The site on this acyltransferase, from Alphaproteobacteria, mixes acidic and basic side chains with histidines and small nonpolar groups, spread over strands and loops. A binder has to cover that surface without burying a charge or polar group that lacks a partner.

Target sequence: MLRSEFLPVRARMRIMRWIGYDIHPSACIWSGAILRSKKLHLGPHAFINIGFFFDGHDHLEIAENVRIGQFVRVLTATHEIGPPDQRCLVGVRSGPVSISKGCWICSSVTILPNINVAEGCVIAAGAVVTRTTTPNGLYAGVPARLVRLLNGHATTTNISQPC

Starting nanobody: QVQLQESGGGLVQPGGSLRLSCAASGSFSDIRVMGWYRQVPGKERELVATINSKRKKYFADSARGRFTISRGNAKNTVYLQMNNLKPEDTAVYYCWSFAAGGSHGNTWGQGTQVTVSS

Predicted starting complex, target first:
């Protein structure tokens, strides 16, 4: 027998918007996403591949034309570092995350709290973004570092996304 | 290039009230979310309250019931009314916004000091 996990993507996206998620009608989230709060905005033509994780403690803003690969994690919470006998103090601290227009966040990237991924960036697979980026950079590694600058001028008008 | 200007901080006695204001200026197409964070020296910044363009509000547990947040449409402003202030509310309060379009992203104000002390 078929399980409810076969719900069509468009129907799932419509239900999510109905219950109060701020997701643009042209945006798409594929299966397996864990969204721990509704403090999320997903802009026009944004696309999130399978297995996305958002911890929900603070705001996540995803701008237009952002493409997010499989198993990307966005963390908006942290704890204070305590003394040697309890490094992880009780009490959650939060910091918002934004992913600006046109970014490509490759698979298995982790983004830490209080980070802006600036417009036009590519974040290579498996990177851990620990600092706000500058625009139009290719970032890679753990911690992610600027590898090179990319072309900064827009040359395309094709913004269609499969959903 | 969104710029945020806070005002309204100051010294107040326990149980008192303050109203913080933040105005956005500069080049932007849409400010989607505005709000307030606070930071005690030596600690990380924490969310206090935010309000989106549809006027949906989010509050930290410590602020719920004591603080209110509102947003002016035409002025791109956000207001935080803080009532029944306690010494633990003493912090630097930062305005925060996210503006859509171009390279506007996250923007932080310079901060305004709120001190609750007798």
């Amino acid at each position: 027998m078929l399980r409810s996990e076969f719900l069509p993507v468009r129907a799932r996206m419509r239900i999510m918007r109905w219950i109060g998620y701020d997701i643009h009608p042209s945006a798409c989230i594929w299966s397996g996403a864990i969204l721990r709060s509704k403090k999320l905005h997903l802009g026009p033509h944004a696309f999130i591949n399978i297995g996305f994780f958002f911890d929900g403690h603070d705001h996540l803003e995803i701008a237009e034309n952002v493409r997010i690969g499989q198993f990307v994690r966005v963390l908006t919470a942290t704890h204070e570092i305590g003394p040697p006998d309890q490094r992880c103090l009780v009490g959650v601290r939060s910091g918002p995350v934004s992913i600006s227009k046109g970014c490509w966040i490759c698979s298995s990237v982790t983004i830490l709290p209080n980070i802006n991924v600036a417009e036009g960036c590519v974040i290579a697979a498996g990177a851990v973004v620990t600092r706000t980026t500058t625009p139009n950079g290719l970032y890679a590694g753990v911690p992610a570092r600027l590898v090179r600058l990319l072309n900064g001028h827009a040359t395309t008008t094709n913004i269609s996304q499969p959903c | 290039q969104v710029q945020l200007q806070e005002s309204g901080g100051g010294l107040v006695q326990p149980g008192g009230s303050l109203r913080l204001s933040c105005a956005a200026s500069g080049s932007f197409s849409d400010i989607r979310v505005m709000g307030w964070y606070r930071q005690v020296p030596g600690k990380e910044r924490e969310l206090v309250a935010t309000i989106n363009s549809k006027r949906k509000k989010y509050f930290a547990d410590s602020a719920r019931g004591r603080f209110t947040i509102s947003r002016g449409n035409a002025k791109n402003t956000v207001y935080l009314q803080m009532n029944n202030l306690k010494p633990e509310d003493t912090a630097v309060y930062y305005c925060w916004s996210f503006a859509a379009g171009g390279s506007h992203g996250n923007t932080w104000g310079q901060g305004t000091q709120v001190t609750v002390s007798s």

Structures and binding effects here are model predictions, and experiments might show otherwise. Numbering is sequential along each chain, without an antibody scheme. All mutations are in the binder, and each mutant is compared with the template, the best design so far.

## Mutant 1: Y58V/F98L

In CDR2, Y58 hydrogen-bonds to the backbone of target K38 and lies against K39 and H59. In CDR3, F98 rests on target E61 and S98. Predicted affinity is lost as a result of Y58V/F98L. V58 keeps only target K39 and L98 only E61, so reduced coverage at either position may be responsible.

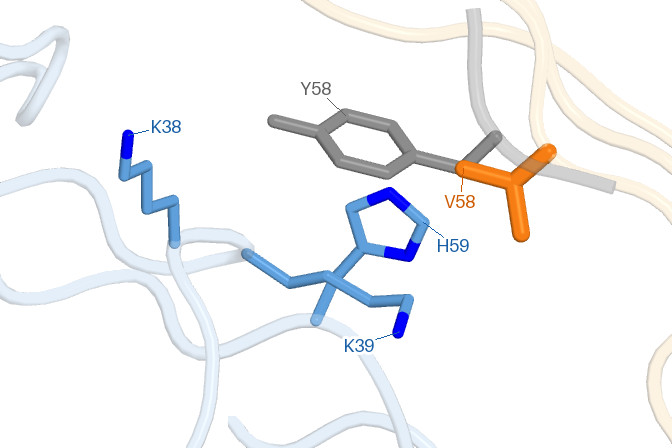
Y58V beside target K38, K39 and H59, with the old side chain gray, the new one orange and target residues blue. Each close-up shows one of several predicted models, with close polar atoms joined by dashes; a bond that most other predictions lack is treated as absent in the text.

## Mutant 2: Y58E

Y58E alone replaces the ring that spans target K38, K39 and H59 with an acid. Modelled binding falls relative to the template. E58 touches K39 but forms no salt bridge, suggesting that a negative charge cannot replace the tyrosine's packing and hydrogen bond.

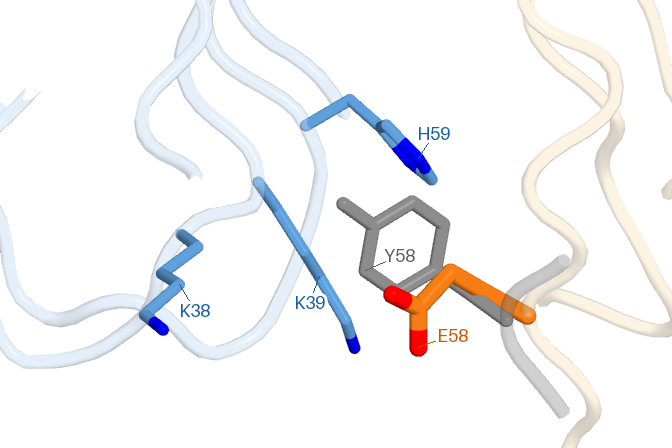
Y58E with target K38, K39 and H59.

## Mutant 3: W96L/F98H

CDR3's W96 lies against target H59 and P96, near the contact of F98 with target E61 and S98. W96L/F98H is expected to lower affinity. The pose shifts: L96 keeps only target P96, H98 meets P96, V97 and S98, and framework Y37 and W108 leave P96. The original rings may jointly position the binder.

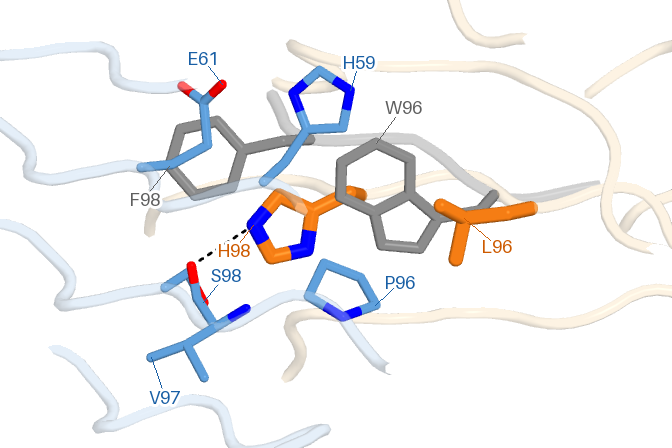
W96L/F98H with target H59, E61, P96, V97 and S98.

## Mutant 4: N106Q

N106Q lengthens a CDR3 amide that hydrogen-bonds to target S98. It leaves predicted affinity about as it is, and the template stays. Q106 only grazes target P96, V97, S98 and I115, so the original bond probably contributes little.

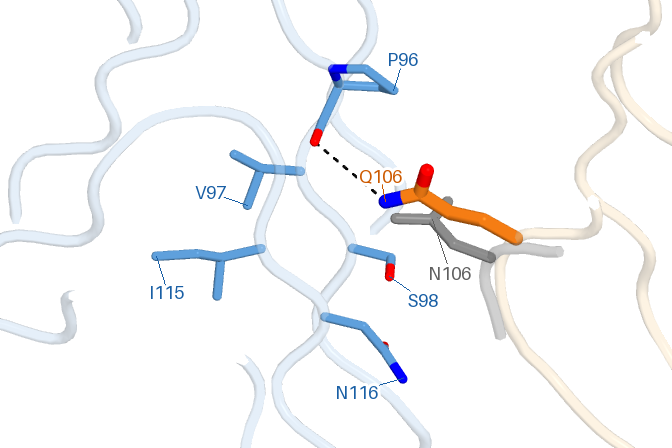
N106Q with target P96, V97, S98, I115 and N116.

## Mutant 5: R32Y/F98N/G102E

CDR1's R32 packs against and hydrogen-bonds to target H41, and forms a salt bridge with E61. F98 also touches E61, while CDR3's G102 skims target K101 and E119. Incorporating R32Y/F98N/G102E is predicted to reduce affinity sharply. No reliable pose emerges. Removing a positive charge and adding an acid near target glutamates may hurt, though the mutations cannot be separated.

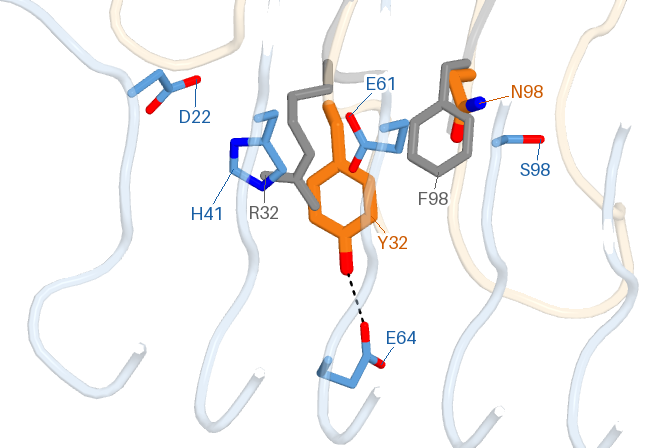
R32Y/F98N with target D22, H41, E61, E64 and S98.

## Mutant 6: G102S

G102S adds a small side chain where glycine brushes target K101 and E119. Predicted affinity is neither clearly gained nor lost, and the mutation is not kept. S102 makes no lasting contact, consistent with a peripheral position.

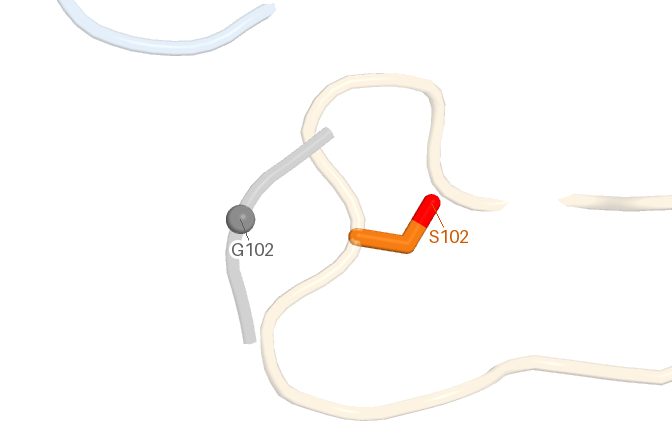
G102S, with the old binder laid onto the new pose and no target residue close enough to draw.

## Mutant 7: R32H/T50N/N106L

R32 engages target H41 and E61, CDR2's T50 packs against and hydrogen-bonds to target H59, and N106 bonds to target S98. Modelled binding of R32H/T50N/N106L falls far below the template's. H32 keeps both partners without the salt bridge, and L106 meets target N116. N50 scarcely reaches target H59, which binder Y58 also releases, so a loosened hold on that histidine is one possible cause.

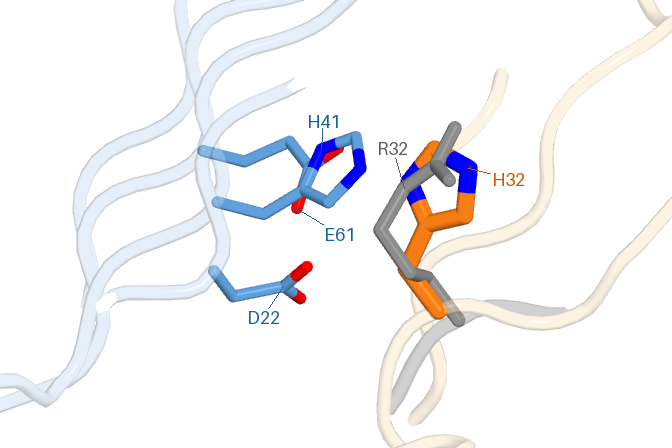
R32H with target D22, H41 and E61.

## Mutant 8: R32Q/F98T/N106L

These mutations replace the arginine at target H41 and E61, the ring over E61 and S98, and the amide bonded to S98. R32Q/F98T/N106L is expected to lower affinity greatly. The binder has no dependable placement, so contacts cannot identify the cause.

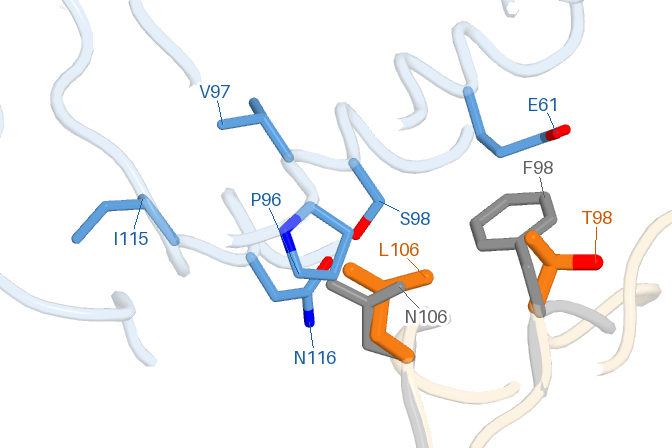
F98T/N106L laid onto the earlier pose, with target E61, P96, V97, S98, I115 and N116.

## Mutant 9: N106K

N106K exchanges the amide bonded to target S98 for a long, positive side chain. It severely weakens predicted affinity, and no trustworthy pose remains. Since glutamine is tolerated, the likely problem is an unpaired charge near nonpolar target P96, V97 and I115.

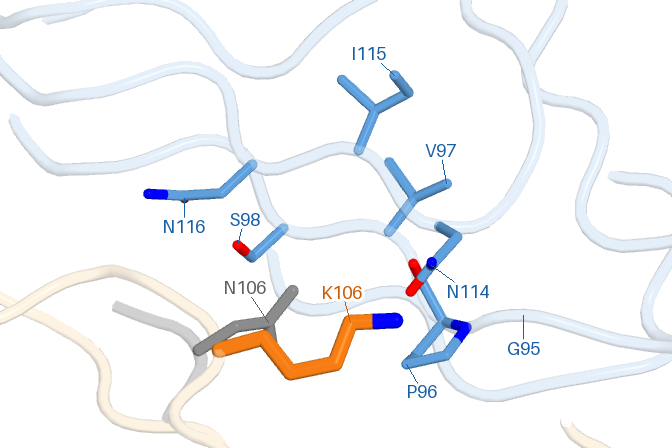
N106K laid onto the earlier pose, with target P96, V97, S98, I115 and N116 among the residues drawn.

## Mutant 10: H104S/N106F

In CDR3, H104 has no stable target contact, while N106 bonds to target S98. Incorporating H104S/N106F is predicted to boost affinity, and this mutant becomes the template. F106 spreads across target P96, V97, S98, N114, I115 and N116, with a backbone hydrogen bond to N116. S104 just reaches target S100. The ring's broad packing is a plausible cause, although the mutations arrive together.

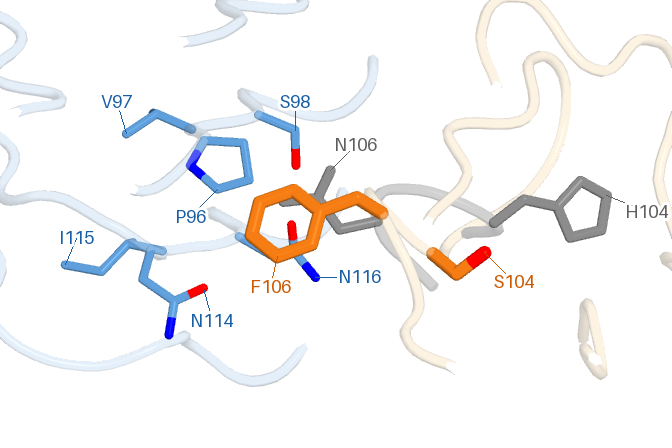
H104S/N106F with target P96, V97, S98, N114, I115 and N116.

## Mutant 11: F98M

F98M replaces the ring on target E61 and S98 with a flexible nonpolar chain. Predicted affinity is gained, and M98 is carried forward. It retains both contacts and adds target H59, probably because methionine can bend to fit where a rigid ring cannot.

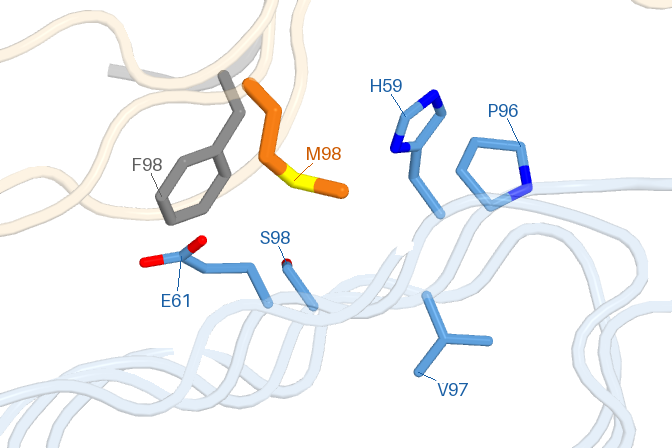
F98M with target H59, E61, P96, V97 and S98.

## Mutant 12: F106H

F106H puts a smaller, more polar ring on the target patch formed by P96, V97 and N114 to N116. Modelled binding declines relative to the template. H106 keeps only P96 and loses the backbone bond to N116, suggesting that ring size and hydrophobicity matter.

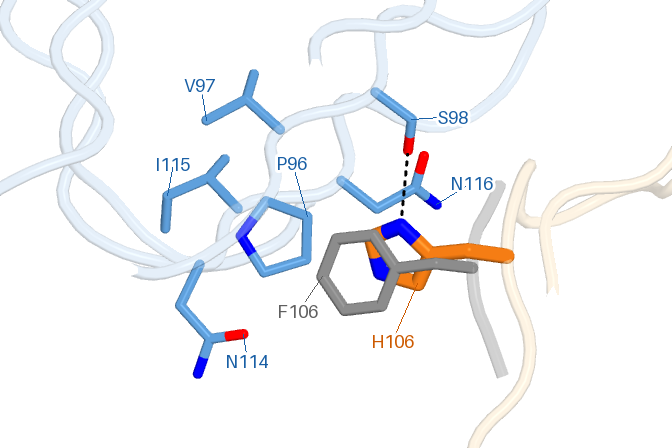
F106H with target P96, V97, S98, N114, I115 and N116.

## Mutant 13: V33I/T50V/G105L

CDR1's V33 now touches target H59, to which T50 hydrogen-bonds. CDR3's G105 lightly contacts target S98, S100 and N116. V33I/T50V/G105L is expected to lower affinity steeply. No credible pose is found. Loss of the threonine hydroxyl or crowding at either enlarged position could explain this.

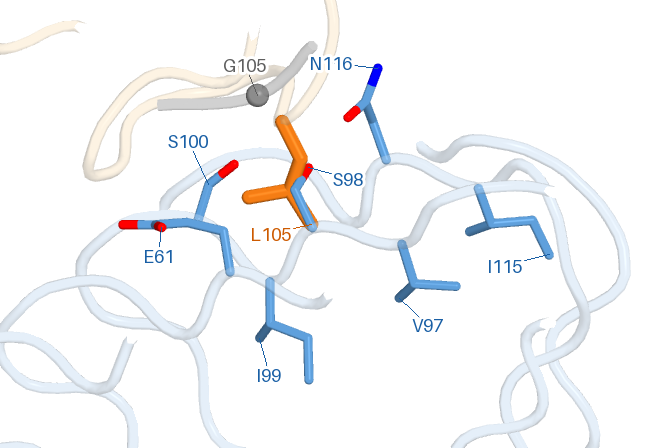
G105L laid onto the earlier pose, with target S98, S100 and N116 among the residues drawn.

## Mutant 14: F106L

F106L substitutes a branched nonpolar chain for the ring covering target P96, V97 and N114 to N116. It greatly weakens predicted affinity. L106 touches only target S98, which binder M98 releases. Hydrophobicity alone appears insufficient, and the patch probably needs a broad, flat side chain.

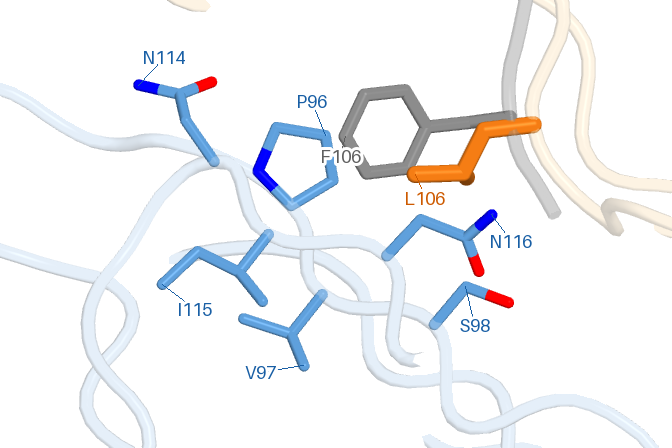
F106L with target P96, V97, S98, N114, I115 and N116.

## Mutant 15: Y58L/G101S

Y58 bonds to the backbone of target K38 and lies on K39 and H59, while CDR3's G101 grazes target K101. Incorporating Y58L/G101S is predicted to reduce affinity. S101 has no persistent contact, and L58 keeps only target K39, as valine and glutamate do. The missing tyrosine is the likelier cause, though it is not isolated here.

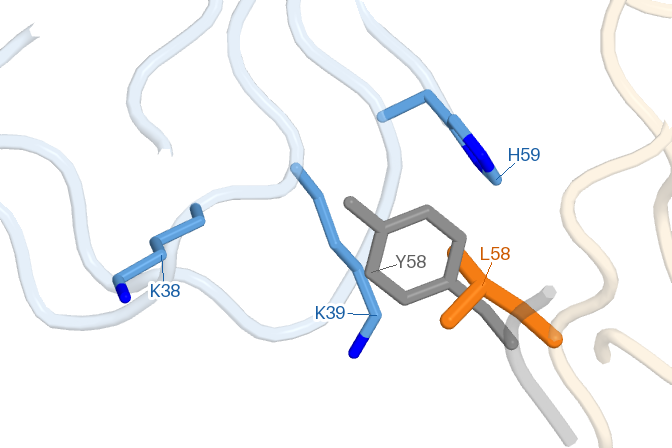
Y58L with target K38, K39 and H59.

## Mutant 16: W96Y/S104N

W96 spans target H59 and P96, and S104 hydrogen-bonds to target S100 in this template. Predicted affinity is lost with W96Y/S104N. Y96, like leucine earlier, keeps target P96 but misses H59, and N104 only brushes S100. Either the smaller ring or the lost bond may contribute.

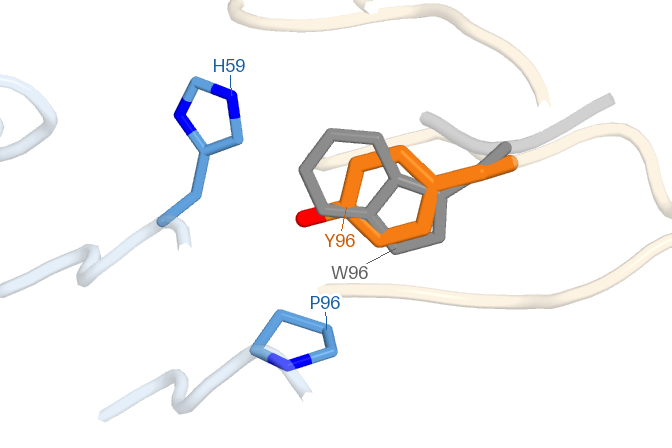
W96Y with target H59 and P96.

## Mutant 17: R32P/V33L/G105Y

R32 holds target H41, V33 touches target H59, and G105 sits near target S98, S100 and N116. Modelled binding of R32P/V33L/G105Y drops far below the template's. With no reliable pose, the cause is uncertain: proline may distort CDR1, or the larger side chains may not fit.

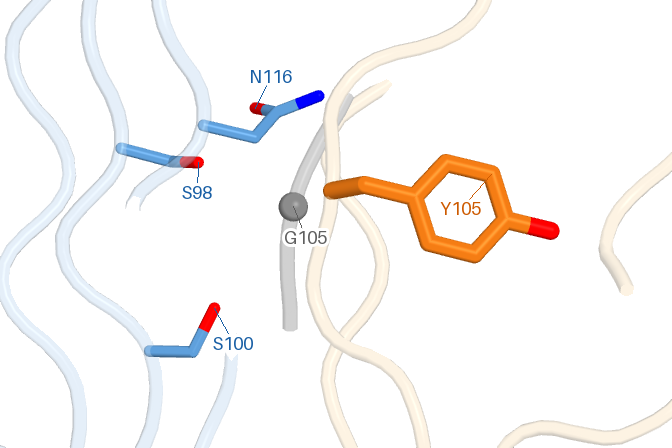
G105Y with target S98, S100 and N116.

## Mutant 18: N52T/K57E/A99G

N52 and K57 in CDR2 and A99 in CDR3 all lack stable target contacts. N52T/K57E/A99G is expected to raise affinity, and this mutant becomes the template. T52 and E57 make no lasting contact, and G99 skims target E61. In the framework, K43 gains target E80, while L47 gains D58 and a backbone bond to S94. Binder M98 leaves target S98. The mutated residues' contacts do not explain the gain, which may reflect a slight reseating.

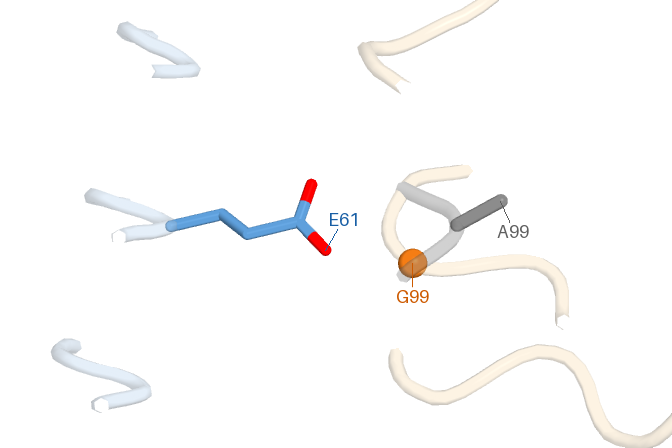
A99G with target E61.

## What the target wants from a binder

The best design carries N52T/K57E/F98M/A99G/H104S/N106F. It has a confidently modelled interface and is predicted to bind far better than the starting nanobody.

Final sequence: QVQLQESGGGLVQPGGSLRLSCAASGSFSDIRVMGWYRQVPGKERELVATITSKRKEYFADSARGRFTISRGNAKNTVYLQMNNLKPEDTAVYYCWSMGAGGSSGFTWGQGTQVTVSS

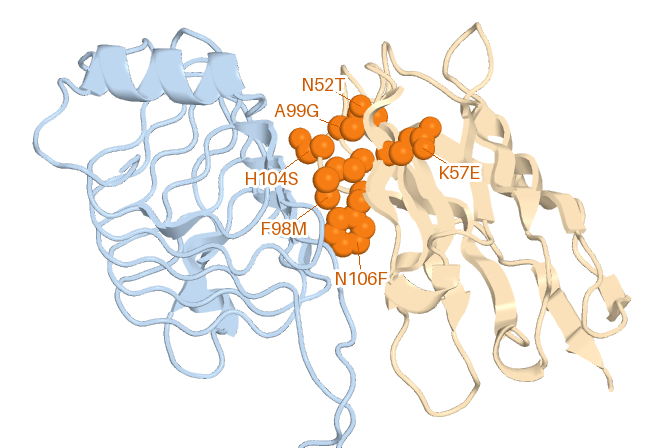
The final complex, with the target pale blue, the binder pale orange and side chains that differ from the start as orange spheres.

The predictions favor a broad, nonpolar ring at binder position 106, covering target P96 to S98 and N114 to N116. Phenylalanine suits it, whereas histidine, leucine and lysine fare poorly. They also favor enclosing target H59 with flexible M98, aromatic Y58 and W96, compact V33 and the hydroxyl of T50. Single mutations support the choices at 58, 98 and 106, while the evidence for the others comes from combinations.

Binder R32 holds target H41, and the framework extends the interface: Y37 bonds to target D58, W108 rests on P96, E44 bonds through its backbone to E80, and E46 pairs with R93. These framework positions are untested. Replacing R32 or enlarging V33 and G105 always accompanies large predicted losses, though only in combined mutants. The predictions favor leaving these residues alone, keeping charge away from position 106, and avoiding shrinking the aromatics at 58 and 96.